# Designing a nanobody against a CATRA-associated small protein

The target is a CATRA-Associated Small Protein domain-containing protein from Lentzea.

Target sequence: MVTIDPELVRDVAEKIQWFVDGRRTPNVWQRFDSALTAVGAAHGANDAAAMEQVLYELELLSRRVAEKQGQESAEEPPPKVRDRANELVHTLLPDDEQDE

Starting nanobody, numbered sequentially along the chain: EVQLVESGGGLVEAGGSLRLSCVASGLIFGILSMAWFRQVPGQEREFVSHIRLFGTTTYYADSVKGRFTISRDNAKNAMYLQMNELKPDDTAVYYCAARSQSYRDYTNPEKYEFWGQGTQVTVSS

All structures and binding effects here come from computer prediction, not from laboratory experiments.

## The CDR1 and CDR3 loops

True or false: I28H and G30L, both in CDR1, make the starting nanobody a weaker binder? True, the model predicts weaker binding. Neither version settles convincingly on the target, so contacts cannot explain the difference. The start remains the incumbent, the best design so far.

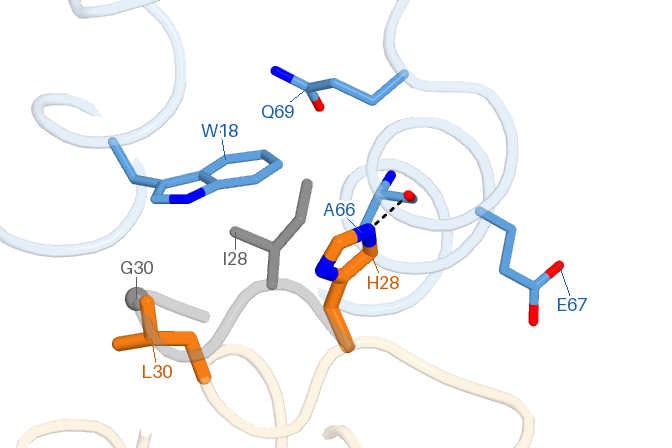
I28H and G30L with target Trp18, Ala66, Glu67 and Gln69; in close-ups, old side chains are gray, new ones orange and target residues blue. These views use one predicted model apiece and draw its polar contacts as dashes; some don't hold up in repeat predictions, and the text doesn't count them.

What do S100Q and R104D in CDR3 do to binding? They are predicted to impair it and are dropped. The pair lengthens a polar side chain and reverses a charge, but again there is no reliable pose to interpret.

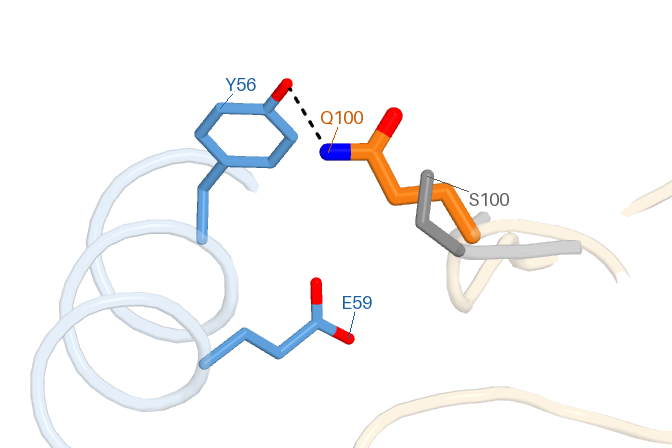
S100Q with target Tyr56 and Glu59, the old binder overlaid on the new pose.

## CDR2 and the helix around target Glu7

What is the effect of L53I and Y59R in CDR2? Positive, by prediction, and this becomes the incumbent. A defined pose appears, with binder Ile53 resting against target Glu14 and binder Arg59 forming a salt bridge to target Glu7. Positive charge plausibly suits this acidic helix, though the mutations share the credit.

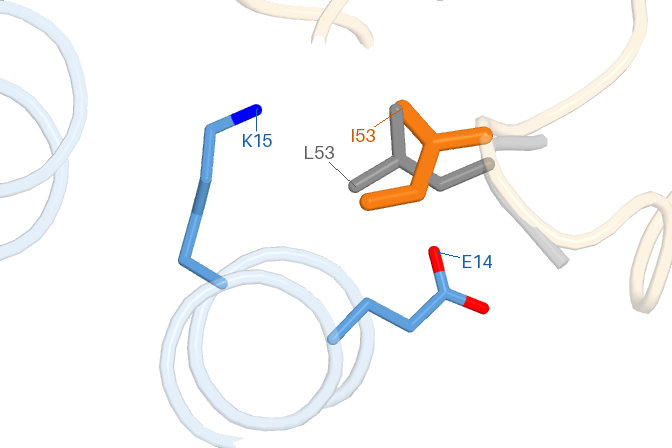
L53I with target Glu14 and Lys15.

With T57R in CDR2 and S100N and F114S in CDR3, would the complex be more or less stable? About equally stable in the model, so the incumbent stays. Where binder Thr57 only grazed target Arg10, Arg57 pairs with target Glu7 but crowds Arg10's like charge. Binder Asn100 trades serine's hydrogen bond to target Arg63 for one to Lys15, and binder Ser114 loses a faint touch on Arg63. Gains and losses may cancel.

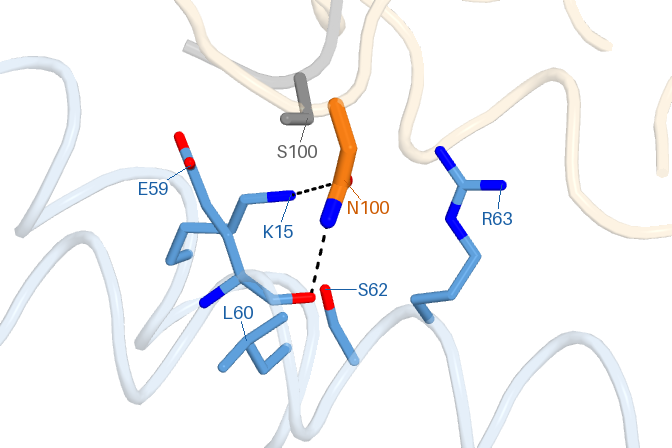
S100N with target Lys15, Glu59 and Arg63.

Is there any binding benefit from R52G, T56R and R59Y in CDR2? No predicted benefit and no clear harm, so they are not kept. Glycine removes binder Arg52's salt bridges to target Glu7, Asp11 and Glu14. Binder Arg56 gives up threonine's hydrogen bond to Glu14, while binder Tyr59 hydrogen-bonds to Glu7 in place of the salt bridge. New hydrogen bonds from binder Ser102 to target Glu59 may compensate, but the contacts do not fully explain the tie.

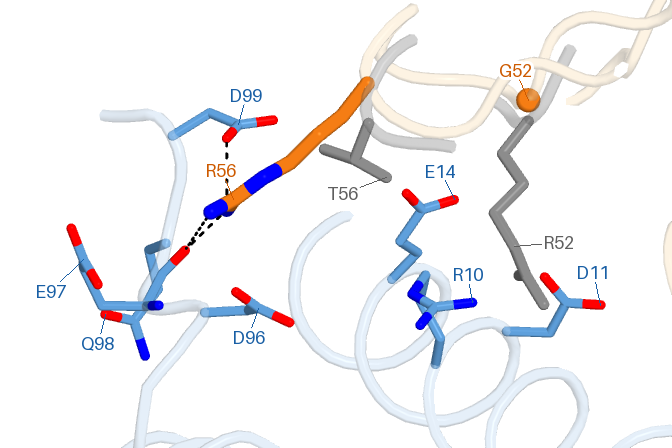
R52G and T56R with target Arg10, Asp11, Glu14 and Glu97.

True or false: R52E alone weakens binding? True, and the predicted drop is large, with no dependable pose left. A negative side chain replaces the positive one that paired with target Glu7, Asp11 and Glu14, so repulsion is a likely contributor.

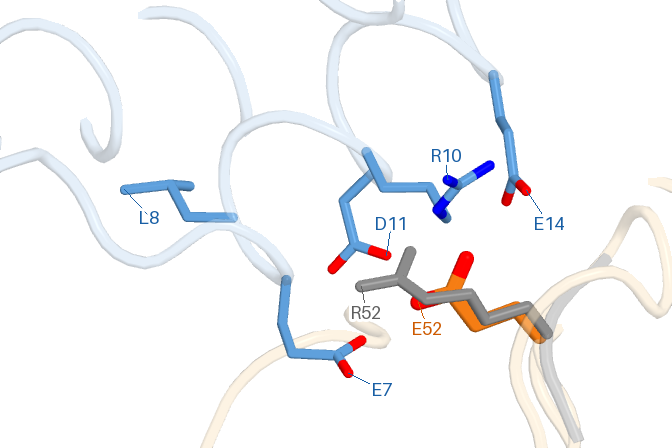
R52E overlaid on the earlier pose, with target Glu7, Asp11 and Glu14.

What do G30P, R52M and E113Q, one in each loop, do to binding? They severely impair predicted binding, and the pose becomes uncertain. Proline stiffens CDR1 beside target Trp18. Neutral methionine cannot make binder Arg52's salt bridges, nor can glutamine make binder Glu113's bridge to target Arg63. Any of these could matter.

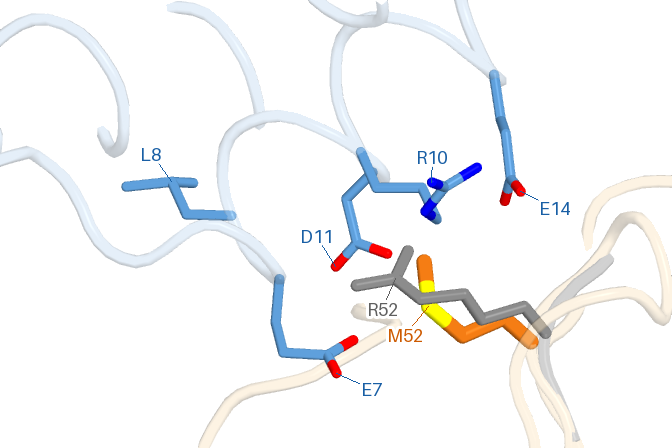
R52M overlaid on the earlier pose, with target Glu7, Asp11 and Glu14.

## Contacts across the three loops

What is the effect of L27N and I31V in CDR1 with R59F in CDR2? Negative, strongly so in the model, which cannot place the binder reliably. Binder Leu27 lay against target Glu67 and Gln69, and binder Ile31 against target Trp18, Ser62 and Arg63. Their replacements offer less nonpolar surface, while phenylalanine forfeits the salt bridge to target Glu7.

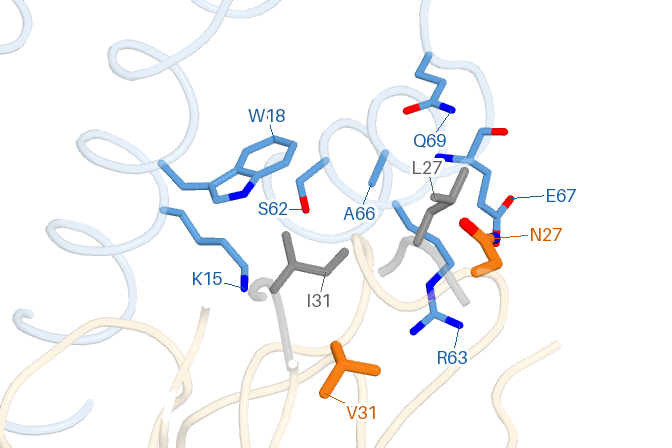
I31V and L27N overlaid on the earlier pose, with target Trp18, Arg63, Glu67 and Gln69.

Would L27I in CDR1, with Y103L and R104T in CDR3, make the complex more or less stable? Much less stable, the prediction says, with no clear pose. Binder Tyr103 covered target Asp5, Glu7 and Leu8 and hydrogen-bonded to target Glu52, which also paired with binder Arg104. Neither replacement can reproduce those bonds, though reshaping binder Leu27 may also cost something.

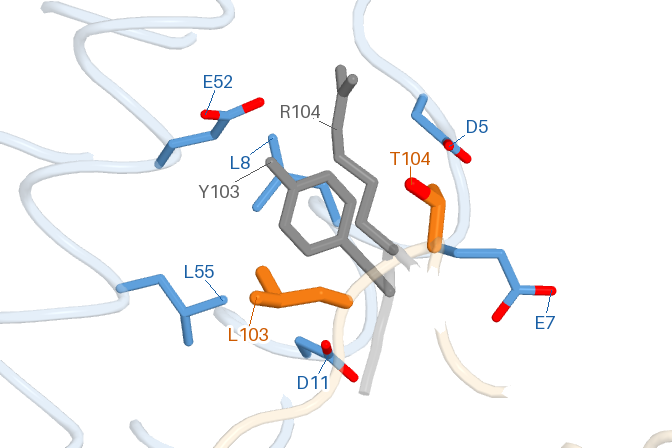
Y103L and R104T overlaid on the earlier pose, with target Asp5, Glu7, Leu8 and Glu52.

Any benefit from R59S in CDR2 with S100H and Q101K in CDR3? None: they are a large predicted liability, and the pose is lost. Serine removes the charge facing target Glu7. The other mutations alter binder Ser100's hydrogen bond to target Arg63 and binder Gln101's fit against target Glu59. Adding lysine near acidic residues does not rescue the combination.

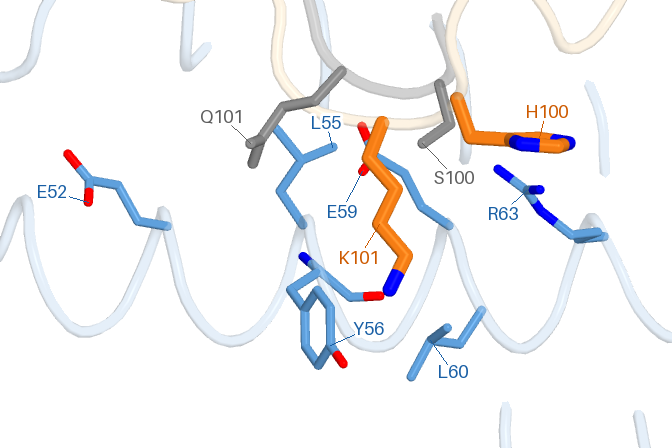
Q101K and S100H overlaid on the earlier pose, with target Tyr56, Glu59 and Arg63.

True or false: R59T in CDR2, with S102Y and Y103H in CDR3, weakens binding? True, predicted binding falls sharply and no pose is convincing. The bridge from binder Arg59 to target Glu7 goes, and binder Tyr103 gives way to a smaller ring. Tyrosine may also be too bulky at binder position 102, where the backbone hydrogen-bonded to target Asp11.

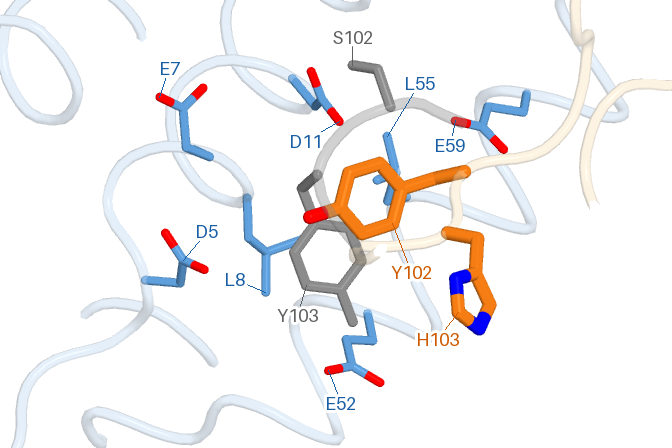
S102Y and Y103H overlaid on the earlier pose, with target Glu7, Asp11, Glu52 and Glu59.

What does Y103M alone do to binding? It leaves predicted binding about unchanged, and the incumbent stands. Methionine only brushes target Asp11, giving up tyrosine's broad contacts. Meanwhile, binder Arg104 settles against target Glu7 and the backbone of binder Ser102 bonds to target Glu59. The ring seems dispensable when its neighbors can adjust.

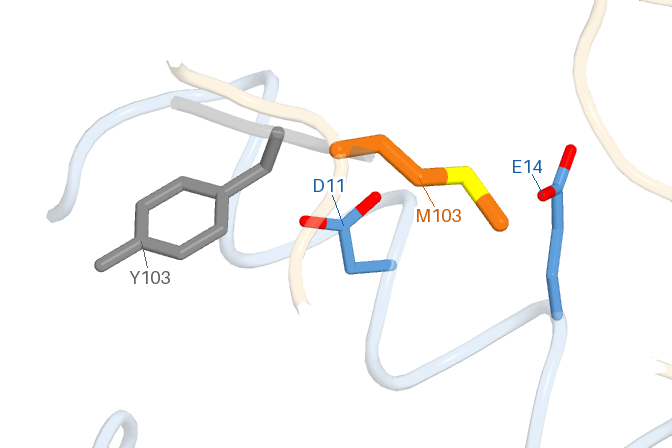
Y103M with target Asp11 and Glu14, the old binder overlaid on the new pose.

What is the effect of I31E in CDR1? Negative, by a wide predicted margin, and the pose dissolves. Binder Ile31 nestled against target Trp18, Ser62 and Arg63. Burying a charge there is probably costly, even with target Lys15 and Arg63 nearby.

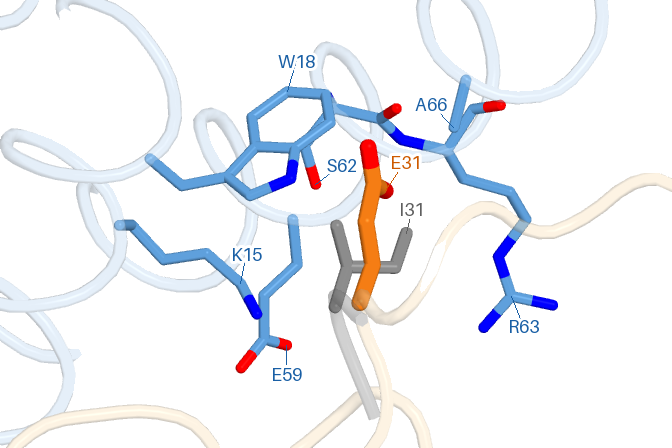
I31E overlaid on the earlier pose, with target Lys15, Trp18, Ser62 and Arg63.

With R52G by itself, would the complex be more or less stable? Far less stable in the model, with no trustworthy pose. Losing the salt bridges to target Glu7, Asp11 and Glu14 is the likely cause. The same mutation was tolerated alongside T56R and R59Y, so the need for binder Arg52 appears to depend on the rest of CDR2.

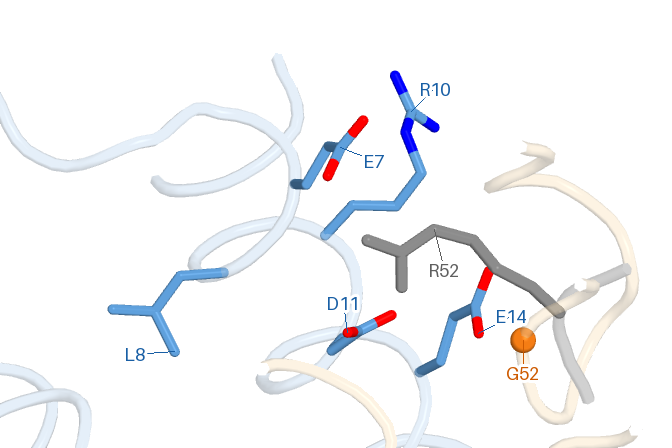
R52G with target Glu7, Asp11 and Glu14.

## Target Asp11 and Arg63

Is there any benefit from S100L, Y103G and F114Y in CDR3? Yes, a predicted benefit, making this the incumbent. Binder Leu100 leans on target Glu59 and Arg63 in place of serine's hydrogen bond, while the new hydroxyl of binder Tyr114 bonds to Arg63. Binder Gly103 keeps the backbone bond to target Asp11 and perhaps makes room for binder Arg104, which now lies against target Glu7 and Leu8.

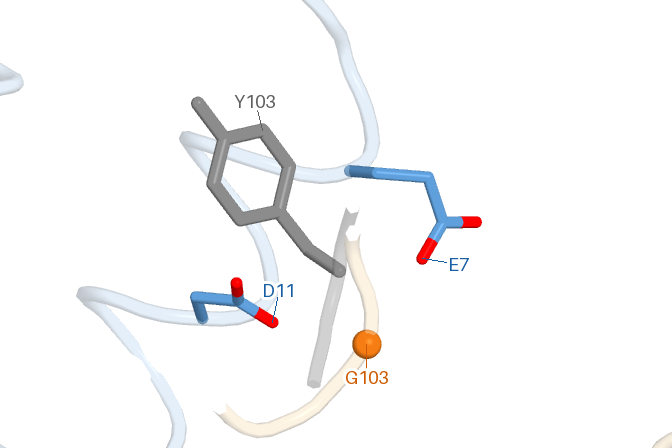
Y103G with target Glu7 and Asp11, the old binder overlaid on the new pose.

True or false: the reversion L100S weakens binding? False, predicted binding strengthens and the mutation is kept. Binder Ser100 regains its hydrogen bond to target Arg63, and binder Ser102 adds one to target Asp11. A small hydroxyl seems to suit this charged spot better than leucine, suggesting that the previous gain came from Y103G, F114Y or both.

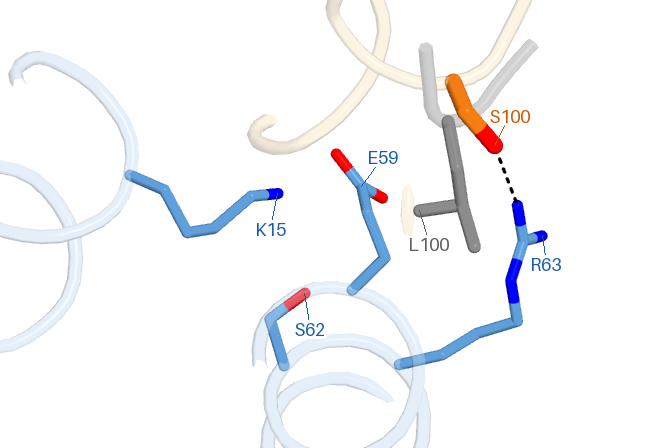
L100S with target Glu59 and Arg63.

What do S33Q, T57S and G103Y, one in each loop, do to binding? They enhance it in the model and carry forward. Binder Ser33 had no lasting contact, but the longer Gln33 reaches target Asp11 with a hydrogen bond. Binder Ser57, like threonine, merely skims target Arg10 and Glu14, and the restored Tyr103 makes no stable contact. Binder Ser102 shifts its hydrogen bonding from target Asp11 to Glu59. Gln33 is a plausible contributor, though it is not tested alone.

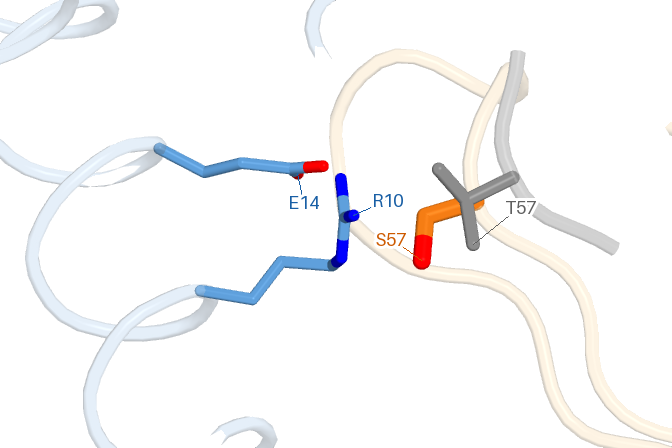
T57S with target Arg10 and Glu14.

## Loop positions facing target Trp18, Glu14 and Tyr56

What is the effect of G30W in CDR1 and R59K in CDR2? Negative: the predicted loss is large, the pose is uncertain and neither is kept. Binder Gly30 just touched target Trp18, and tryptophan may not fit there. Lysine keeps the charge facing target Glu7 but has a different reach and bonding geometry from arginine.

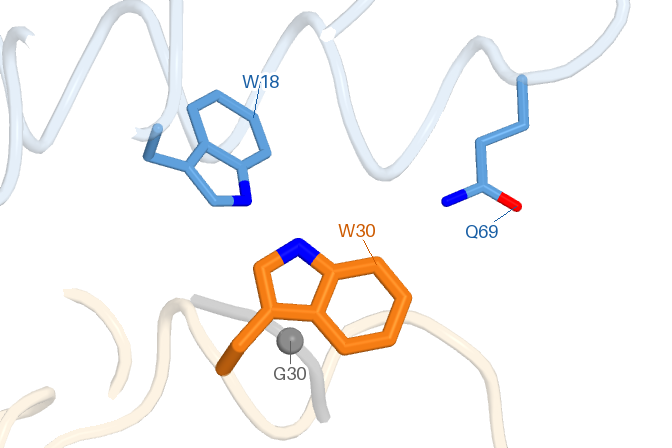
G30W with target Trp18 and Gln69.

Would T56Y in CDR2, with Q101Y and E113Y in CDR3, make the complex more or less stable? Much less stable by prediction, with no settled pose. Binder Thr56 and Glu113 only grazed target Glu14 and Arg63, respectively, while binder Gln101 rested on target Tyr56. The added rings may crowd the interface, but the contacts identify no single cause.

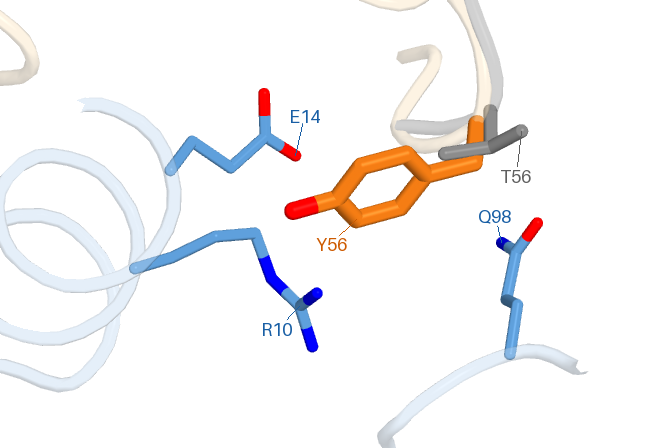
T56Y overlaid on the earlier pose, with target Arg10, Glu14 and Gln98.

## The whole interface

The best design overall carries S33Q, L53I, T57S, Y59R and F114Y, with binder positions 100 and 103 back at their original residues. It has a confidently modelled interface and far better predicted binding than the start.

Final sequence: EVQLVESGGGLVEAGGSLRLSCVASGLIFGILQMAWFRQVPGQEREFVSHIRIFGTSTRYADSVKGRFTISRDNAKNAMYLQMNELKPDDTAVYYCAARSQSYRDYTNPEKYEYWGQGTQVTVSS

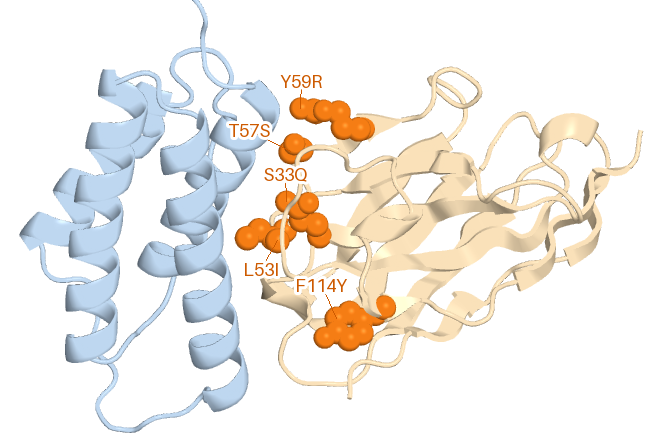
The final complex, with the target pale blue, the binder pale orange and side chains that differ from the start as orange spheres.

The predictions favor positive charge against the target's acidic residues: binder Arg52 at target Glu7 and Asp11, binder Arg59 at Glu7, and binder Arg104 at target Glu52. Target Arg10 sits close by, and another arginine at binder position 57 brought no gain in the combination tried.

They also favor nonpolar side chains around target Trp18, supplied by binder Ile31, Ile53 and Phe54, with binder Leu27 and Ile28 extending the contact to target Glu67 and Ala66. Neutral hydrogen-bonding groups complete the fit: binder Gln33 to target Asp11, Ser102 to target Glu59, and Ser100 and Tyr114 to target Arg63. Binder position 103 is more forgiving.

The clearest things to avoid in these predictions are glutamate at binder position 31 or 52, removing Arg52 on its own, and leucine in place of Ser100. Bulky replacements at binder positions 30, 101 and 102 also look risky, though they were only tried alongside other mutations.